# Changing a nanobody's contacts with a cupin-domain surface, one trial at a time

The surface covered here is a patch of strands and nearby loops on the target, a cupin type-2 domain-containing protein. The patch mixes greasy side chains with charged ones, and the binder is a nanobody of 113 residues. Structures and binding effects alike are computed, not measured, and either may be mistaken.

Target sequence: MEFFNVLNNGKAFCIGEEVNINDLKWNKTTSEGVYIKHLVEGRLTDNKLSCHLVKIGAGCEISTHIHEGKLELHEILKGEGIGFLENKNIKYIPGVSVVIPPDIQHRVIAGEEDLYLLAKFTPALL

Starting binder sequence: DVQLQASGGGSVQAGGSLRLSCVASQNLSINTVMGWYRQVPGSQRERVALIAGDVALYAGSVEGRFTISRDNAKNSIYLQMNNLKPEDSAVYYCRAEVGQAYWGQGTQVTVSS

Co-folded model of the target and the binder:
């Protein structure tokens, strides 16, 4: 069973709150074909951590950008693509984890199938 | 501006092979995203293969049959196309991303039954 399917059909817990991840809606982002689910928002963690499920549509990309003051962790769940971190090119495939230091440019290109990854931030993205 | 010169197209029978070449007018970083796209009349250009550094991505319809490669000493990328099928017939364009997209003029590939 693919890890993405297990995760997406799972739950997120916090004290006094429980969310079925499959019930969360995919929110559009400013990038064409890129959608996001907010699994753990900063309000639940005193702004210390957030966790998001990201879908990058086949052939789509998240353009070069930075997150000021935030460390990000990508964990690839399903599909394949290319991650760009500064001057490195990383094959994004399930099982790859990439730490993105604060204020470092990064970009993600999806292959021919949808690319799914977890994005975790400290402090929280939102 | 970057100029790209594509060559190597032609006609072959199904099962045959061709190798496309694309030469850039100037030295490009090994990490520059370059690739091959193809287009049949009346359709959008579709991505066939990308390369950045030593990392490549392929369209599912060509994976296992096509290989993209790069020779930085010659400012070139290549597409080795093996076991060609009639549905591979298209105009093939190379692309380089240097701040913006730059396209080659295209080279026709025709695969007959």
């Amino acid at each position: 069973m693919e890890f993405f399917n297990v995760l997406n059909n799972g739950k997120a817990f916090c004290i006094g709150e429980e969310v079925n991840i499959n019930d969360l809606k995919w929110n559009k982002t400013t990038s064409e074909g890129v959608y996001i689910k907010h699994l753990v928002e900063g309000r639940l963690t005193d702004n210390k951590l957030s966790c998001h499920l990201v879908k990058i549509g086949a052939g789509c990309e998240i353009s070069t950008h930075i997150h000021e003051g935030k460390l990000e962790l990508h964990e690839i769940l399903k599909g394949e693509g290319i991650g760009f971190l500064e001057n490195k090119n990383i094959k994004y495939i399930p099982g790859v984890s990439v730490v993105i230091p604060p204020d470092i440019q990064h970009r993600v290109i999806a292959g021919e199938e949808d690319l799914y990854l977890l994005a975790k931030f400290t402090p929280a993205l939102l | 501006d970057v100029q790209l010169q594509a060559s190597g197209g032609g006609s072959v029978q199904a099962g045959g092979s061709l190798r496309l070449s694309c030469v850039a007018s100037q030295n490009l970083s090994i990490n520059t995203v370059m690739g091959w796209y193809r287009q049949v009349p009346g359709s959008q250009r579709e991505r066939v293969a990308l390369i950045a550094g030593d990392v490549a991505l392929y369209a599912g319809s060509v994976e296992g049959r096509f290989t993209i490669s790069r020779d930085n000493a010659k400012n070139s990328i290549y597409l080795q196309m093996n076991n060609l099928k009639p549905e591979d017939s298209a105009v093939y364009y190379c692309r380089a991303e240097v701040g913006q997209a730059y396209w080659g003029q295209g080279t026709q590939v025709t695969v007959s039954s």

Residues are numbered sequentially along each chain. On the target, Phe84, Ile82 and Asn89 lie in strands, with Lys91 and Arg107 adding positive charge, and Glu80 and Glu112 adding negative charge.

The binder meets this patch mostly through its second loop, CDR2. Val55 and Leu57 pack there, and Ala56 makes a backbone hydrogen bond to target Lys91. From CDR1, Asn31 bonds to target Asn87 and Asn89 while Val33 packs against Phe84. From CDR3, Glu97 forms a salt bridge with Arg107. In the framework, Arg47 and Gly60 add hydrogen bonds to Ala110 and Glu112, and Glu63 sits near the like-charged Glu80.

Each trial alters the working design, the best version so far. A change is carried forward only if it is predicted to improve on that design. Each trial describes the old contacts first, so there is time to guess.

## Trial 1: A52P + L57Y + E97L

This trial touches two loops. In CDR2, the binder's Ala52 packs on target Phe84 and Asn89, and Leu57 rests on Glu80, Gly81, Ile82 and Lys91. In CDR3, Glu97 holds its salt bridge with Arg107. The changes bring in proline, tyrosine and leucine respectively.

Swapped into the working design, the A52P + L57Y + E97L change is predicted to impair binding to the target severely. The working design stays as it is.

None of the three new side chains is placed reliably, so there are no new contacts to read. One likely factor is that leucine carries no charge to pair with Arg107, but the trial cannot divide the blame among the three.

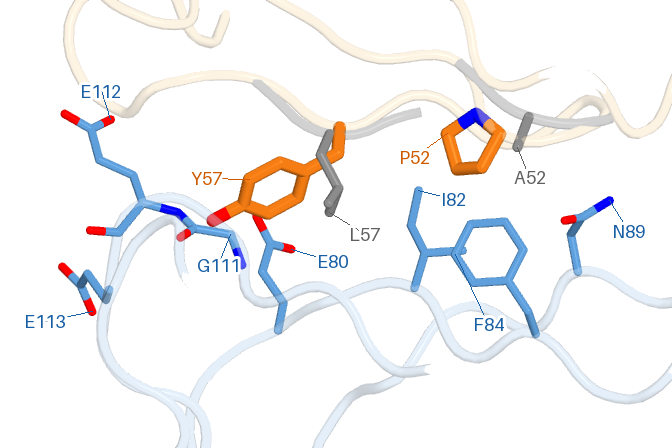
Binder changes A52P and L57Y laid onto the earlier design's pose, with the old side chains gray, the new ones orange, and target residues including Glu80, Ile82, Phe84 and Asn89 blue. These views use one predicted model apiece and draw its polar contacts as dashes; the discussion ignores those that don't recur across predictions.

## Trial 2: N31K

The binder's Asn31, in CDR1, uses its side chain to hydrogen bond with the backbone of target Asn87 and with Asn89, and it also packs on Asn89. Lysine is longer and positively charged.

Our model estimates that N31K leaves binding about the same, so the change is not carried forward.

Lys31 turns to Glu86 instead, packing on it and bonding to its backbone. Binder residues Ile30 and Ala52 each gain a backbone hydrogen bond to Asn89, while Leu57 loses its packing on Lys91. The losses and gains may roughly cancel.

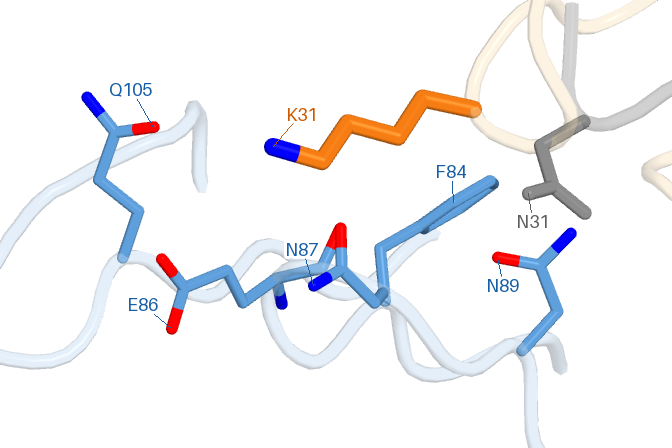
Binder change N31K near target residues Glu86, Asn87 and Asn89.

## Trial 3: L50Y

The binder's Leu50 opens CDR2 and has only a slight contact with target Ile109. Tyrosine is larger, aromatic and more polar.

L50Y leaves the binder a weaker one, according to the prediction, and the working design is kept.

The model does not settle on a trustworthy position for Tyr50. The extra bulk may be hard to accommodate here, though no contact in the model shows this directly.

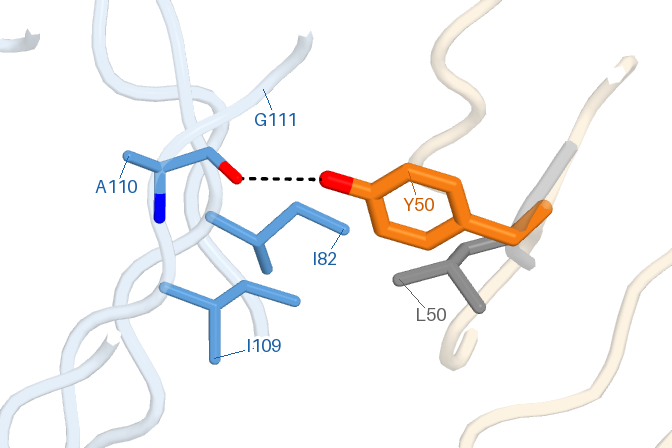
Binder change L50Y near target residues Ile82, Ile109, Ala110 and Gly111.

## Trial 4: G53R + V55Y + A56V

Three neighbors in CDR2 change together. Gly53 lightly touches target Asn89, Val55 packs on Ile82, Asn89 and Lys91, and Ala56 forms its backbone hydrogen bond to Lys91. Arginine, tyrosine and valine replace them.

Variant G53R + V55Y + A56V is annotated as strongly affinity-lowering, a computed verdict, and it is set aside.

The new side chains have no well-defined placement. All three are larger than the ones they replace, and crowding is a reasonable suspicion. Which of them matters most remains open.

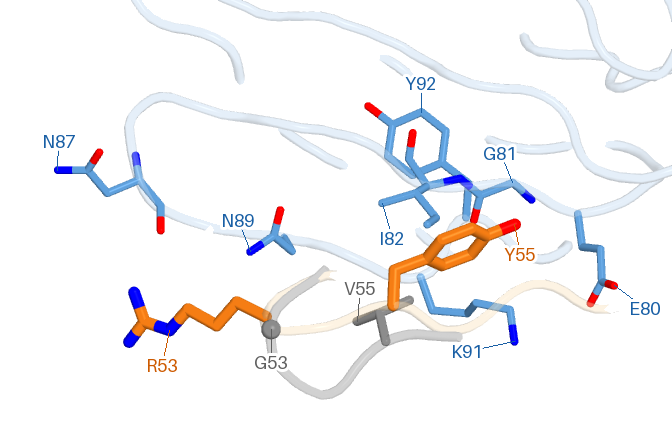
Binder changes G53R and V55Y laid onto the earlier design's pose, near target residues Ile82, Asn89 and Lys91.

## Trial 5: G53N + L57Y + Y58F

Gly53 again lightly touches target Asn89, and Leu57 packs across Glu80, Gly81, Ile82 and Lys91. Their neighbor Tyr58 only grazes Glu112. The changes put asparagine at 53, tyrosine at 57 and phenylalanine at 58.

Swapped into the working design, the G53N + L57Y + Y58F change is expected to impair binding to the target by a large margin. Nothing is carried forward.

Once more the model offers no firm pose for the altered residues. Leu57 gives up the broadest packing of the three, so its replacement by a bulkier, more polar side chain may contribute, but the trial does not isolate it.

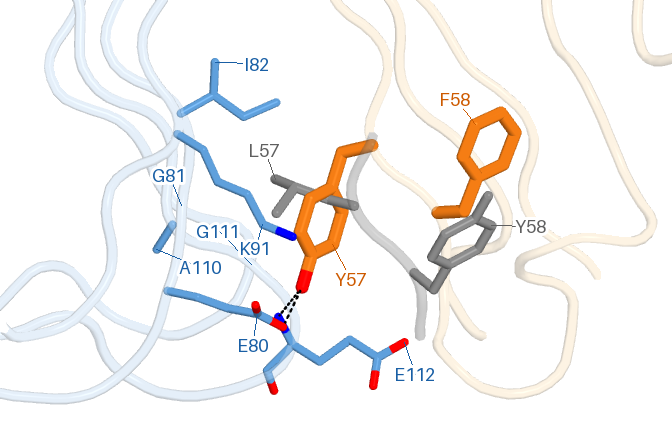
Binder changes L57Y and Y58F near target residues Glu80, Ile82, Lys91 and Glu112.

## Trial 6: V33L

The binder's Val33, in CDR1, packs on the aromatic side chain of target Phe84. Leucine keeps the greasy character and is slightly larger.

Our model estimates that V33L boosts binding, so the working design now carries Leu33.

Leu33 still packs on Phe84. Around it, Asn31 now packs on Asn87 but loses its hydrogen bond to Asn89, while Gly53 gains a backbone hydrogen bond to Asn89. The likely reason for the gain is that a larger greasy side chain suits an aromatic neighbor.

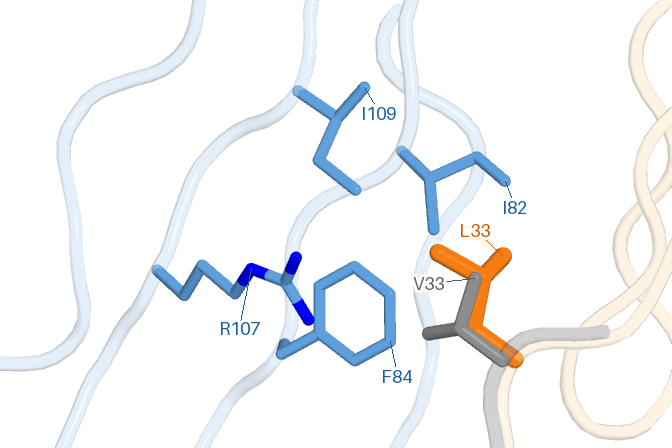
Binder change V33L near target residues Ile82, Phe84, Arg107 and Ile109.

## Trial 7: A59K

At the end of CDR2, the binder's Ala59 makes only slight contact with target Glu112. Lysine brings a long side chain and a positive charge.

A59K leaves the binder a stronger one, by the model's reckoning. Lys59 joins Leu33 in the working design.

The new side chain forms a salt bridge with Glu112. Opposite charges attract, and this probably explains the gain, since a position that contributed little now has a charged partner.

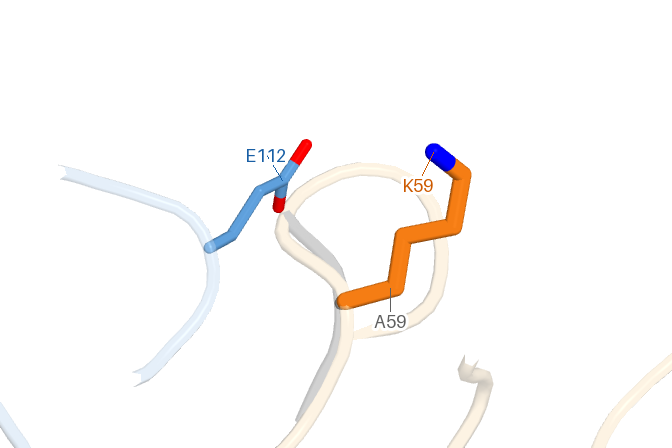
Binder change A59K near target residue Glu112.

## Trial 8: L33V

This trial puts valine back at position 33, now with Lys59 present. In the working design, the binder's Leu33 packs on target Phe84.

Variant L33V is annotated as affinity-lowering, again by prediction, and Leu33 stays.

Val33 still packs on Phe84, so the list of contacts alone does not explain the loss. The smaller side chain probably fills the space less well. The result agrees with the V33L trial, seen from the opposite direction.

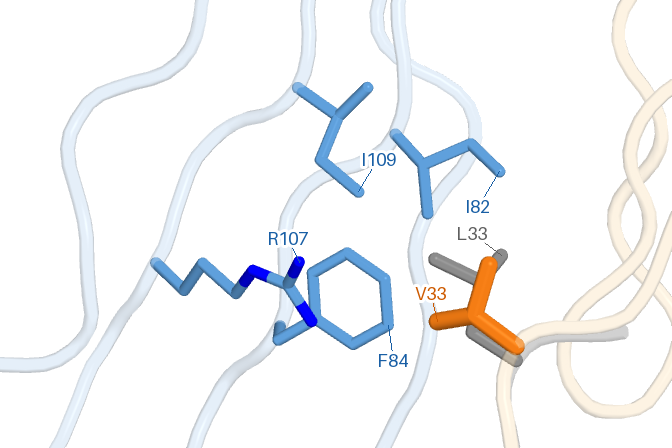
Binder change L33V near target residues Ile82, Phe84, Arg107 and Ile109.

## Trial 9: G53Q + L57G + Y58R

In the working design, the binder's Gly53 makes a backbone hydrogen bond to target Asn89. Leu57 packs on Glu80, Gly81, Ile82 and Lys91, and Tyr58 lightly touches Glu80 and Glu112. Glutamine, glycine and arginine take their places.

Swapped into the working design, the G53Q + L57G + Y58R change is predicted to impair binding to the target greatly. The working design is unchanged.

No dependable arrangement emerges for the new residues. Glycine has no side chain with which to replace leucine's packing, a plausible part of the loss, although the other two changes could also contribute.

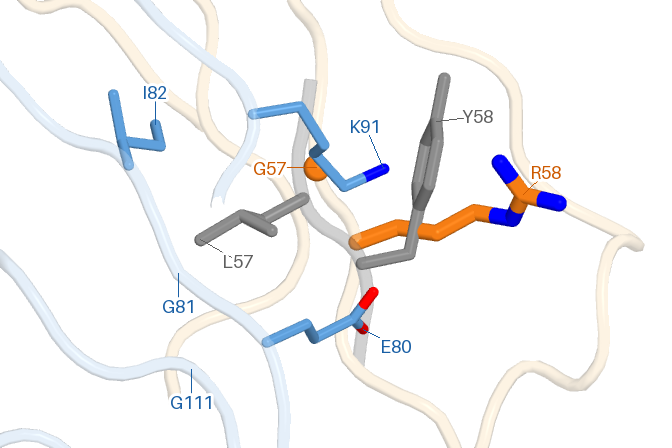
Binder changes L57G and Y58R laid onto the earlier design's pose, near target residues Glu80, Ile82, Lys91 and Gly111.

## Trial 10: V55P

The binder's Val55 sits in the middle of CDR2, packing on target Ile82, Asn89, Ile90 and Lys91. Proline is also compact and largely nonpolar, but it stiffens the backbone.

Our model estimates that V55P does not change binding noticeably, and Val55 remains in the working design.

Pro55 packs on the same four residues. Nearby, Asn31 and Ala52 gain backbone hydrogen bonds to Asn89, while Gly53 loses its own. Similar packing by a similarly compact side chain fits the even result.

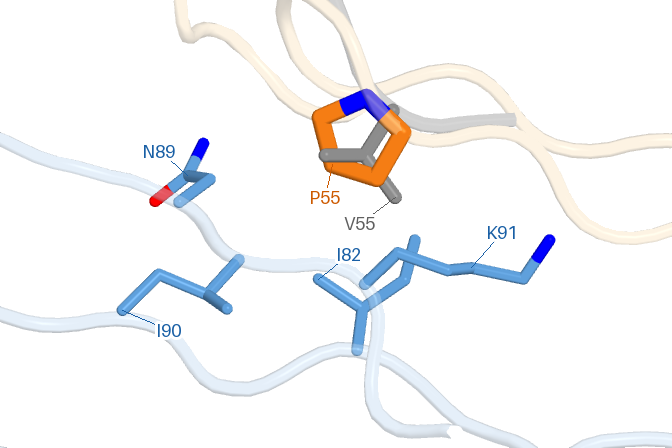
Binder change V55P near target residues Ile82, Asn89, Ile90 and Lys91.

## Trial 11: L28I + V55P + A56T

Proline at 55 returns with two companions. The binder's Leu28, in CDR1, has no steady contact with the target. Val55 packs on Ile82, Asn89, Ile90 and Lys91, and Ala56 holds a backbone hydrogen bond to Lys91. Isoleucine replaces Leu28 and threonine replaces Ala56.

L28I + V55P + A56T leaves the binder a stronger one, the model predicts. All three changes enter the working design.

Pro55 and Thr56 keep the old contacts at their positions, and Ile28 still has none. Asn31 and Ala52 again gain backbone hydrogen bonds to Asn89 as Gly53 loses one, and Leu57 now also packs on Ile109. Since V55P alone made little difference, the gain probably needs L28I, A56T or the combination, but these trials do not separate them.

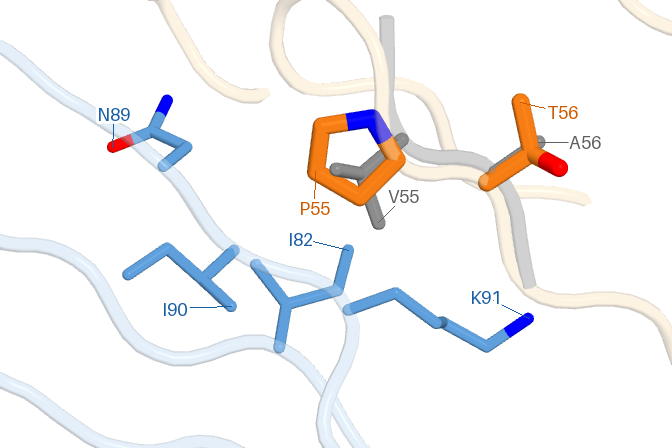
Binder changes V55P and A56T near target residues Ile82, Asn89, Ile90 and Lys91.

## Trial 12: K59R

The binder's Lys59 forms the salt bridge with target Glu112. Arginine keeps the positive charge on a differently shaped side chain.

Variant K59R is annotated as affinity-preserving, a modelled result, and Lys59 is retained.

Arg59 has only a slight contact with Glu112, and the salt bridge is no longer seen. A positive charge near Glu112 may be enough to keep binding level, though the contacts alone would have suggested a loss.

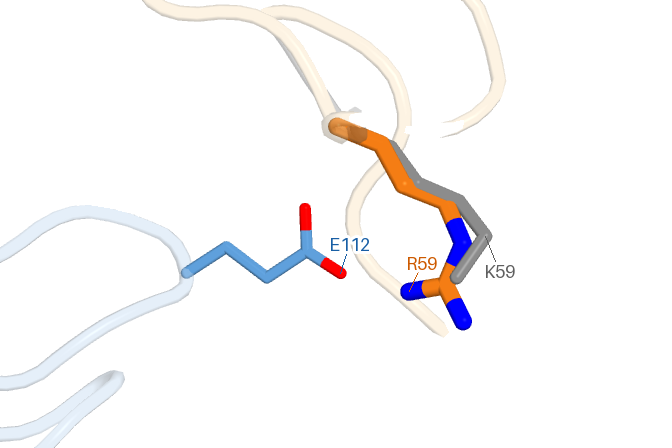
Binder change K59R near target residue Glu112.

## Trial 13: L57Q

The binder's Leu57 now packs on six target residues: Glu80, Gly81, Ile82, Lys91, Ile109 and Gly111. Glutamine is similar in size but polar.

Swapped into the working design, the L57Q change is predicted to impair binding to the target heavily, so Leu57 stays.

Gln57 gains a hydrogen bond to Glu80 and still packs on Gly111, but its packing on the other residues is gone. The single hydrogen bond probably does not repay the lost greasy contact. Here position 57 changes alone, so the predicted loss can be assigned to it.

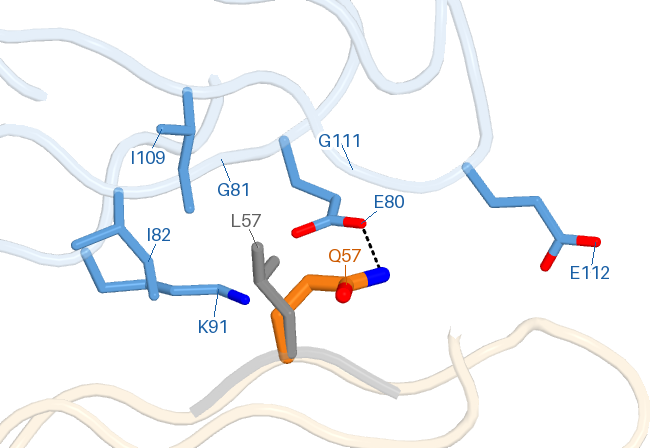
Binder change L57Q near target residues Glu80, Ile82, Lys91, Ile109 and Gly111.

## Trial 14: L33E

The binder's Leu33 packs on target Phe84, not far from Arg107. Glutamate brings a negative charge to this greasy spot.

Our model estimates that L33E diminishes binding, and Leu33 is kept.

Glu33 still packs on Phe84 and forms a salt bridge with Arg107, but the binder's Glu97 loses its own salt bridge with that same arginine. One charge pair seems to replace another, while the greasy side chain is given up.

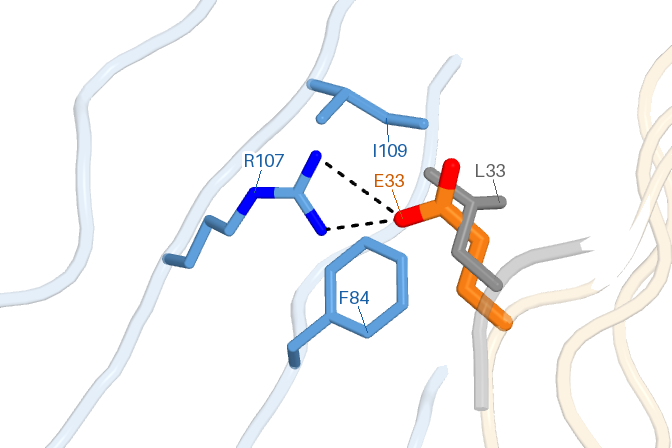
Binder change L33E near target residues Phe84, Arg107 and Ile109.

## Trial 15: P55M

The binder's Pro55 packs on target Ile82, Asn89, Ile90 and Lys91. Methionine is also greasy, but longer and more flexible.

P55M leaves the binder a far weaker one, if the prediction holds. The working design keeps Pro55.

Met55 has no clear placement in the model. Greasiness alone does not seem to be enough here, and the longer side chain may fit poorly where compact ones are accepted.

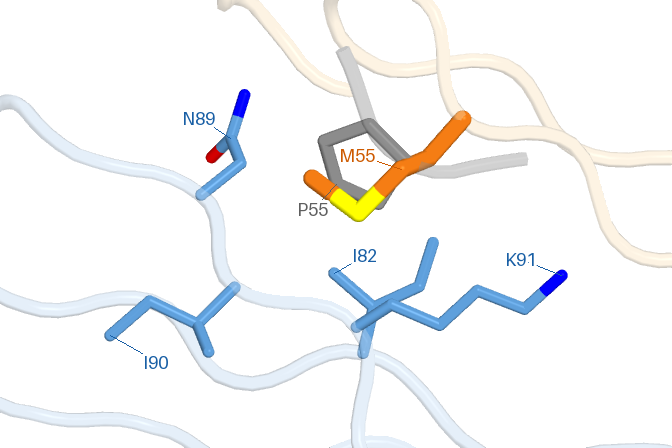
Binder change P55M near target residues Ile82, Asn89, Ile90 and Lys91.

## Trial 16: L50V + Y58H + E97S

The binder's Leu50 lightly touches target Ile109, Tyr58 lightly touches Glu80 and Glu112, and Glu97 forms its salt bridge with Arg107. Valine, histidine and serine are brought in.

Variant L50V + Y58H + E97S is annotated as strongly affinity-lowering, on computed evidence only, and is not adopted.

The model cannot place the three replacements with confidence. Serine has no charge to offer Arg107, which may well matter, but the effects of the other two changes are mixed in.

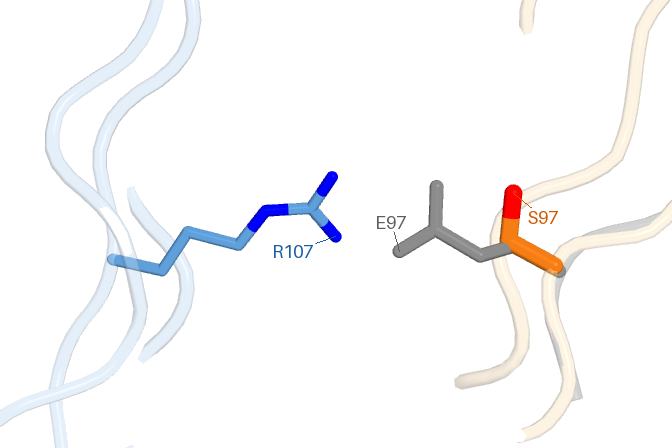
Binder change E97S laid onto the earlier design's pose, near target residue Arg107.

## Trial 17: N31Q + L57T + E97Y

The binder's Asn31 makes a backbone hydrogen bond to target Asn89. Leu57 spreads over Glu80, Gly81, Ile82, Lys91, Ile109 and Gly111, and Glu97 pairs with Arg107. The replacements are glutamine, threonine and tyrosine.

Swapped into the working design, the N31Q + L57T + E97Y change is expected to impair binding to the target drastically. The working design stands.

The new residues lack a reliable pose. Threonine is smaller and more polar than leucine, and tyrosine lacks glutamate's negative charge. Either could contribute, and the trial does not tell them apart.

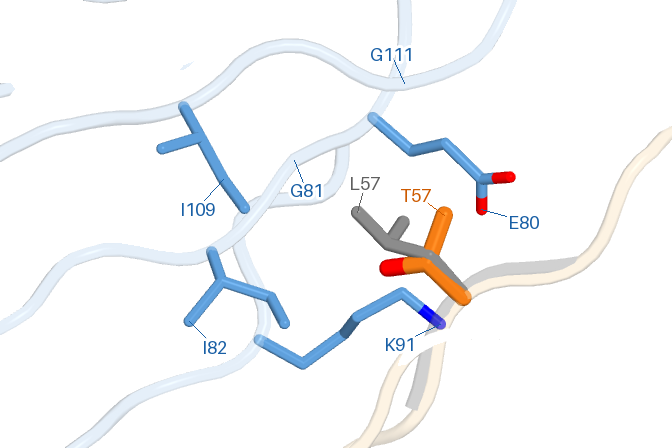
Binder change L57T laid onto the earlier design's pose, near target residues Glu80, Ile82, Lys91, Ile109 and Gly111.

## Trial 18: P55Y

Position 55 is tested again. The binder's Pro55 packs on target Ile82, Asn89, Ile90 and Lys91, and tyrosine would put a large aromatic ring there.

Our model estimates that P55Y diminishes binding sharply, so Pro55 remains.

Tyr55 is not confidently positioned. Its size is the simplest explanation, in keeping with the result for methionine at the same place.

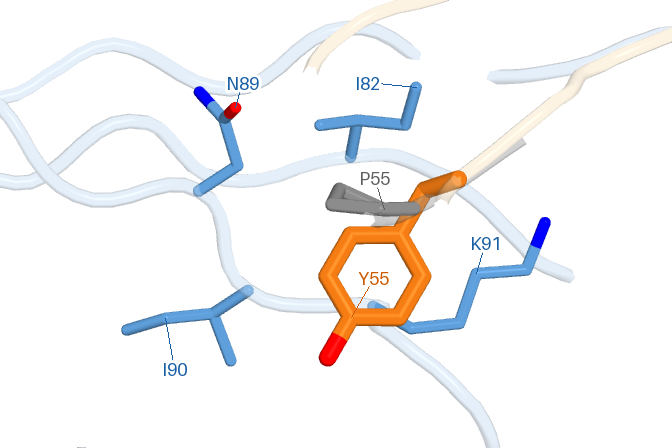
Binder change P55Y near target residues Ile82, Asn89, Ile90 and Lys91.

## Trial 19: T56P

The binder's Thr56 contacts the target through its backbone, with a hydrogen bond to Lys91. Proline's side chain closes back onto the backbone and restricts it.

T56P leaves the binder a much weaker one, in the model's estimate, and Thr56 stays.

Pro56 has no trustworthy pose. A residue that constrains the backbone is probably a poor choice where the backbone itself makes the contact, even though proline is accepted next door at 55.

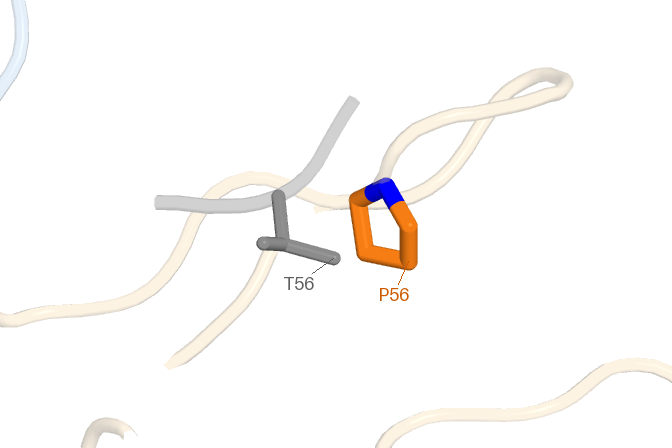
Binder change T56P, with no target residue close enough to be drawn.

## The design that emerges

The overall best is the working design from trial 11, carrying L28I, V33L, V55P, A56T and A59K. It is predicted to bind far better than the starting design, though confidence in its modelled interface is only moderate.

Final binder sequence: DVQLQASGGGSVQAGGSLRLSCVASQNISINTLMGWYRQVPGSQRERVALIAGDPTLYKGSVEGRFTISRDNAKNSIYLQMNNLKPEDSAVYYCRAEVGQAYWGQGTQVTVSS

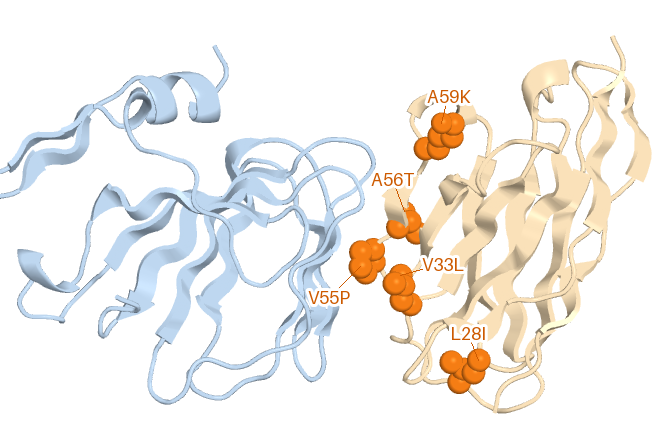
The whole final complex, with the target pale blue, the binder pale orange, and the side chains that differ from the start shown as orange spheres.

## What this target wants from a binder

The predictions favor a greasy center with charges matched around it. Leu57 is the broadest contact, and the surface formed by Ile82, Ile109 and their neighbors appears to want a greasy side chain there. Glutamine alone costs a great deal. Tyrosine, glycine and threonine appear only in failing combinations, which agree with this but do not prove it.

Position 33, facing Phe84, favors leucine over both valine and glutamate. Position 55 favors something compact: valine and proline are about equal, while methionine and tyrosine are each predicted to be far worse than proline. At 56, the backbone bond to Lys91 is worth protecting, and proline is best avoided. Threonine belongs to the improved design, but its own share of that gain is unknown.

Near Glu112, position 59 favors a positive charge, with lysine and arginine predicted to be about equal. Opposite Arg107, keeping Glu97 is the cautious choice. Every trial that removed its negative charge did badly, but always alongside other changes. Position 31 is more forgiving, at least of lysine, while Leu50 is better not exchanged for tyrosine. Evidence on 52, 53 and 58 comes only from combinations, so firm rules there would be premature. Glu63, close to the like-charged Glu80, was never varied and remains an open question.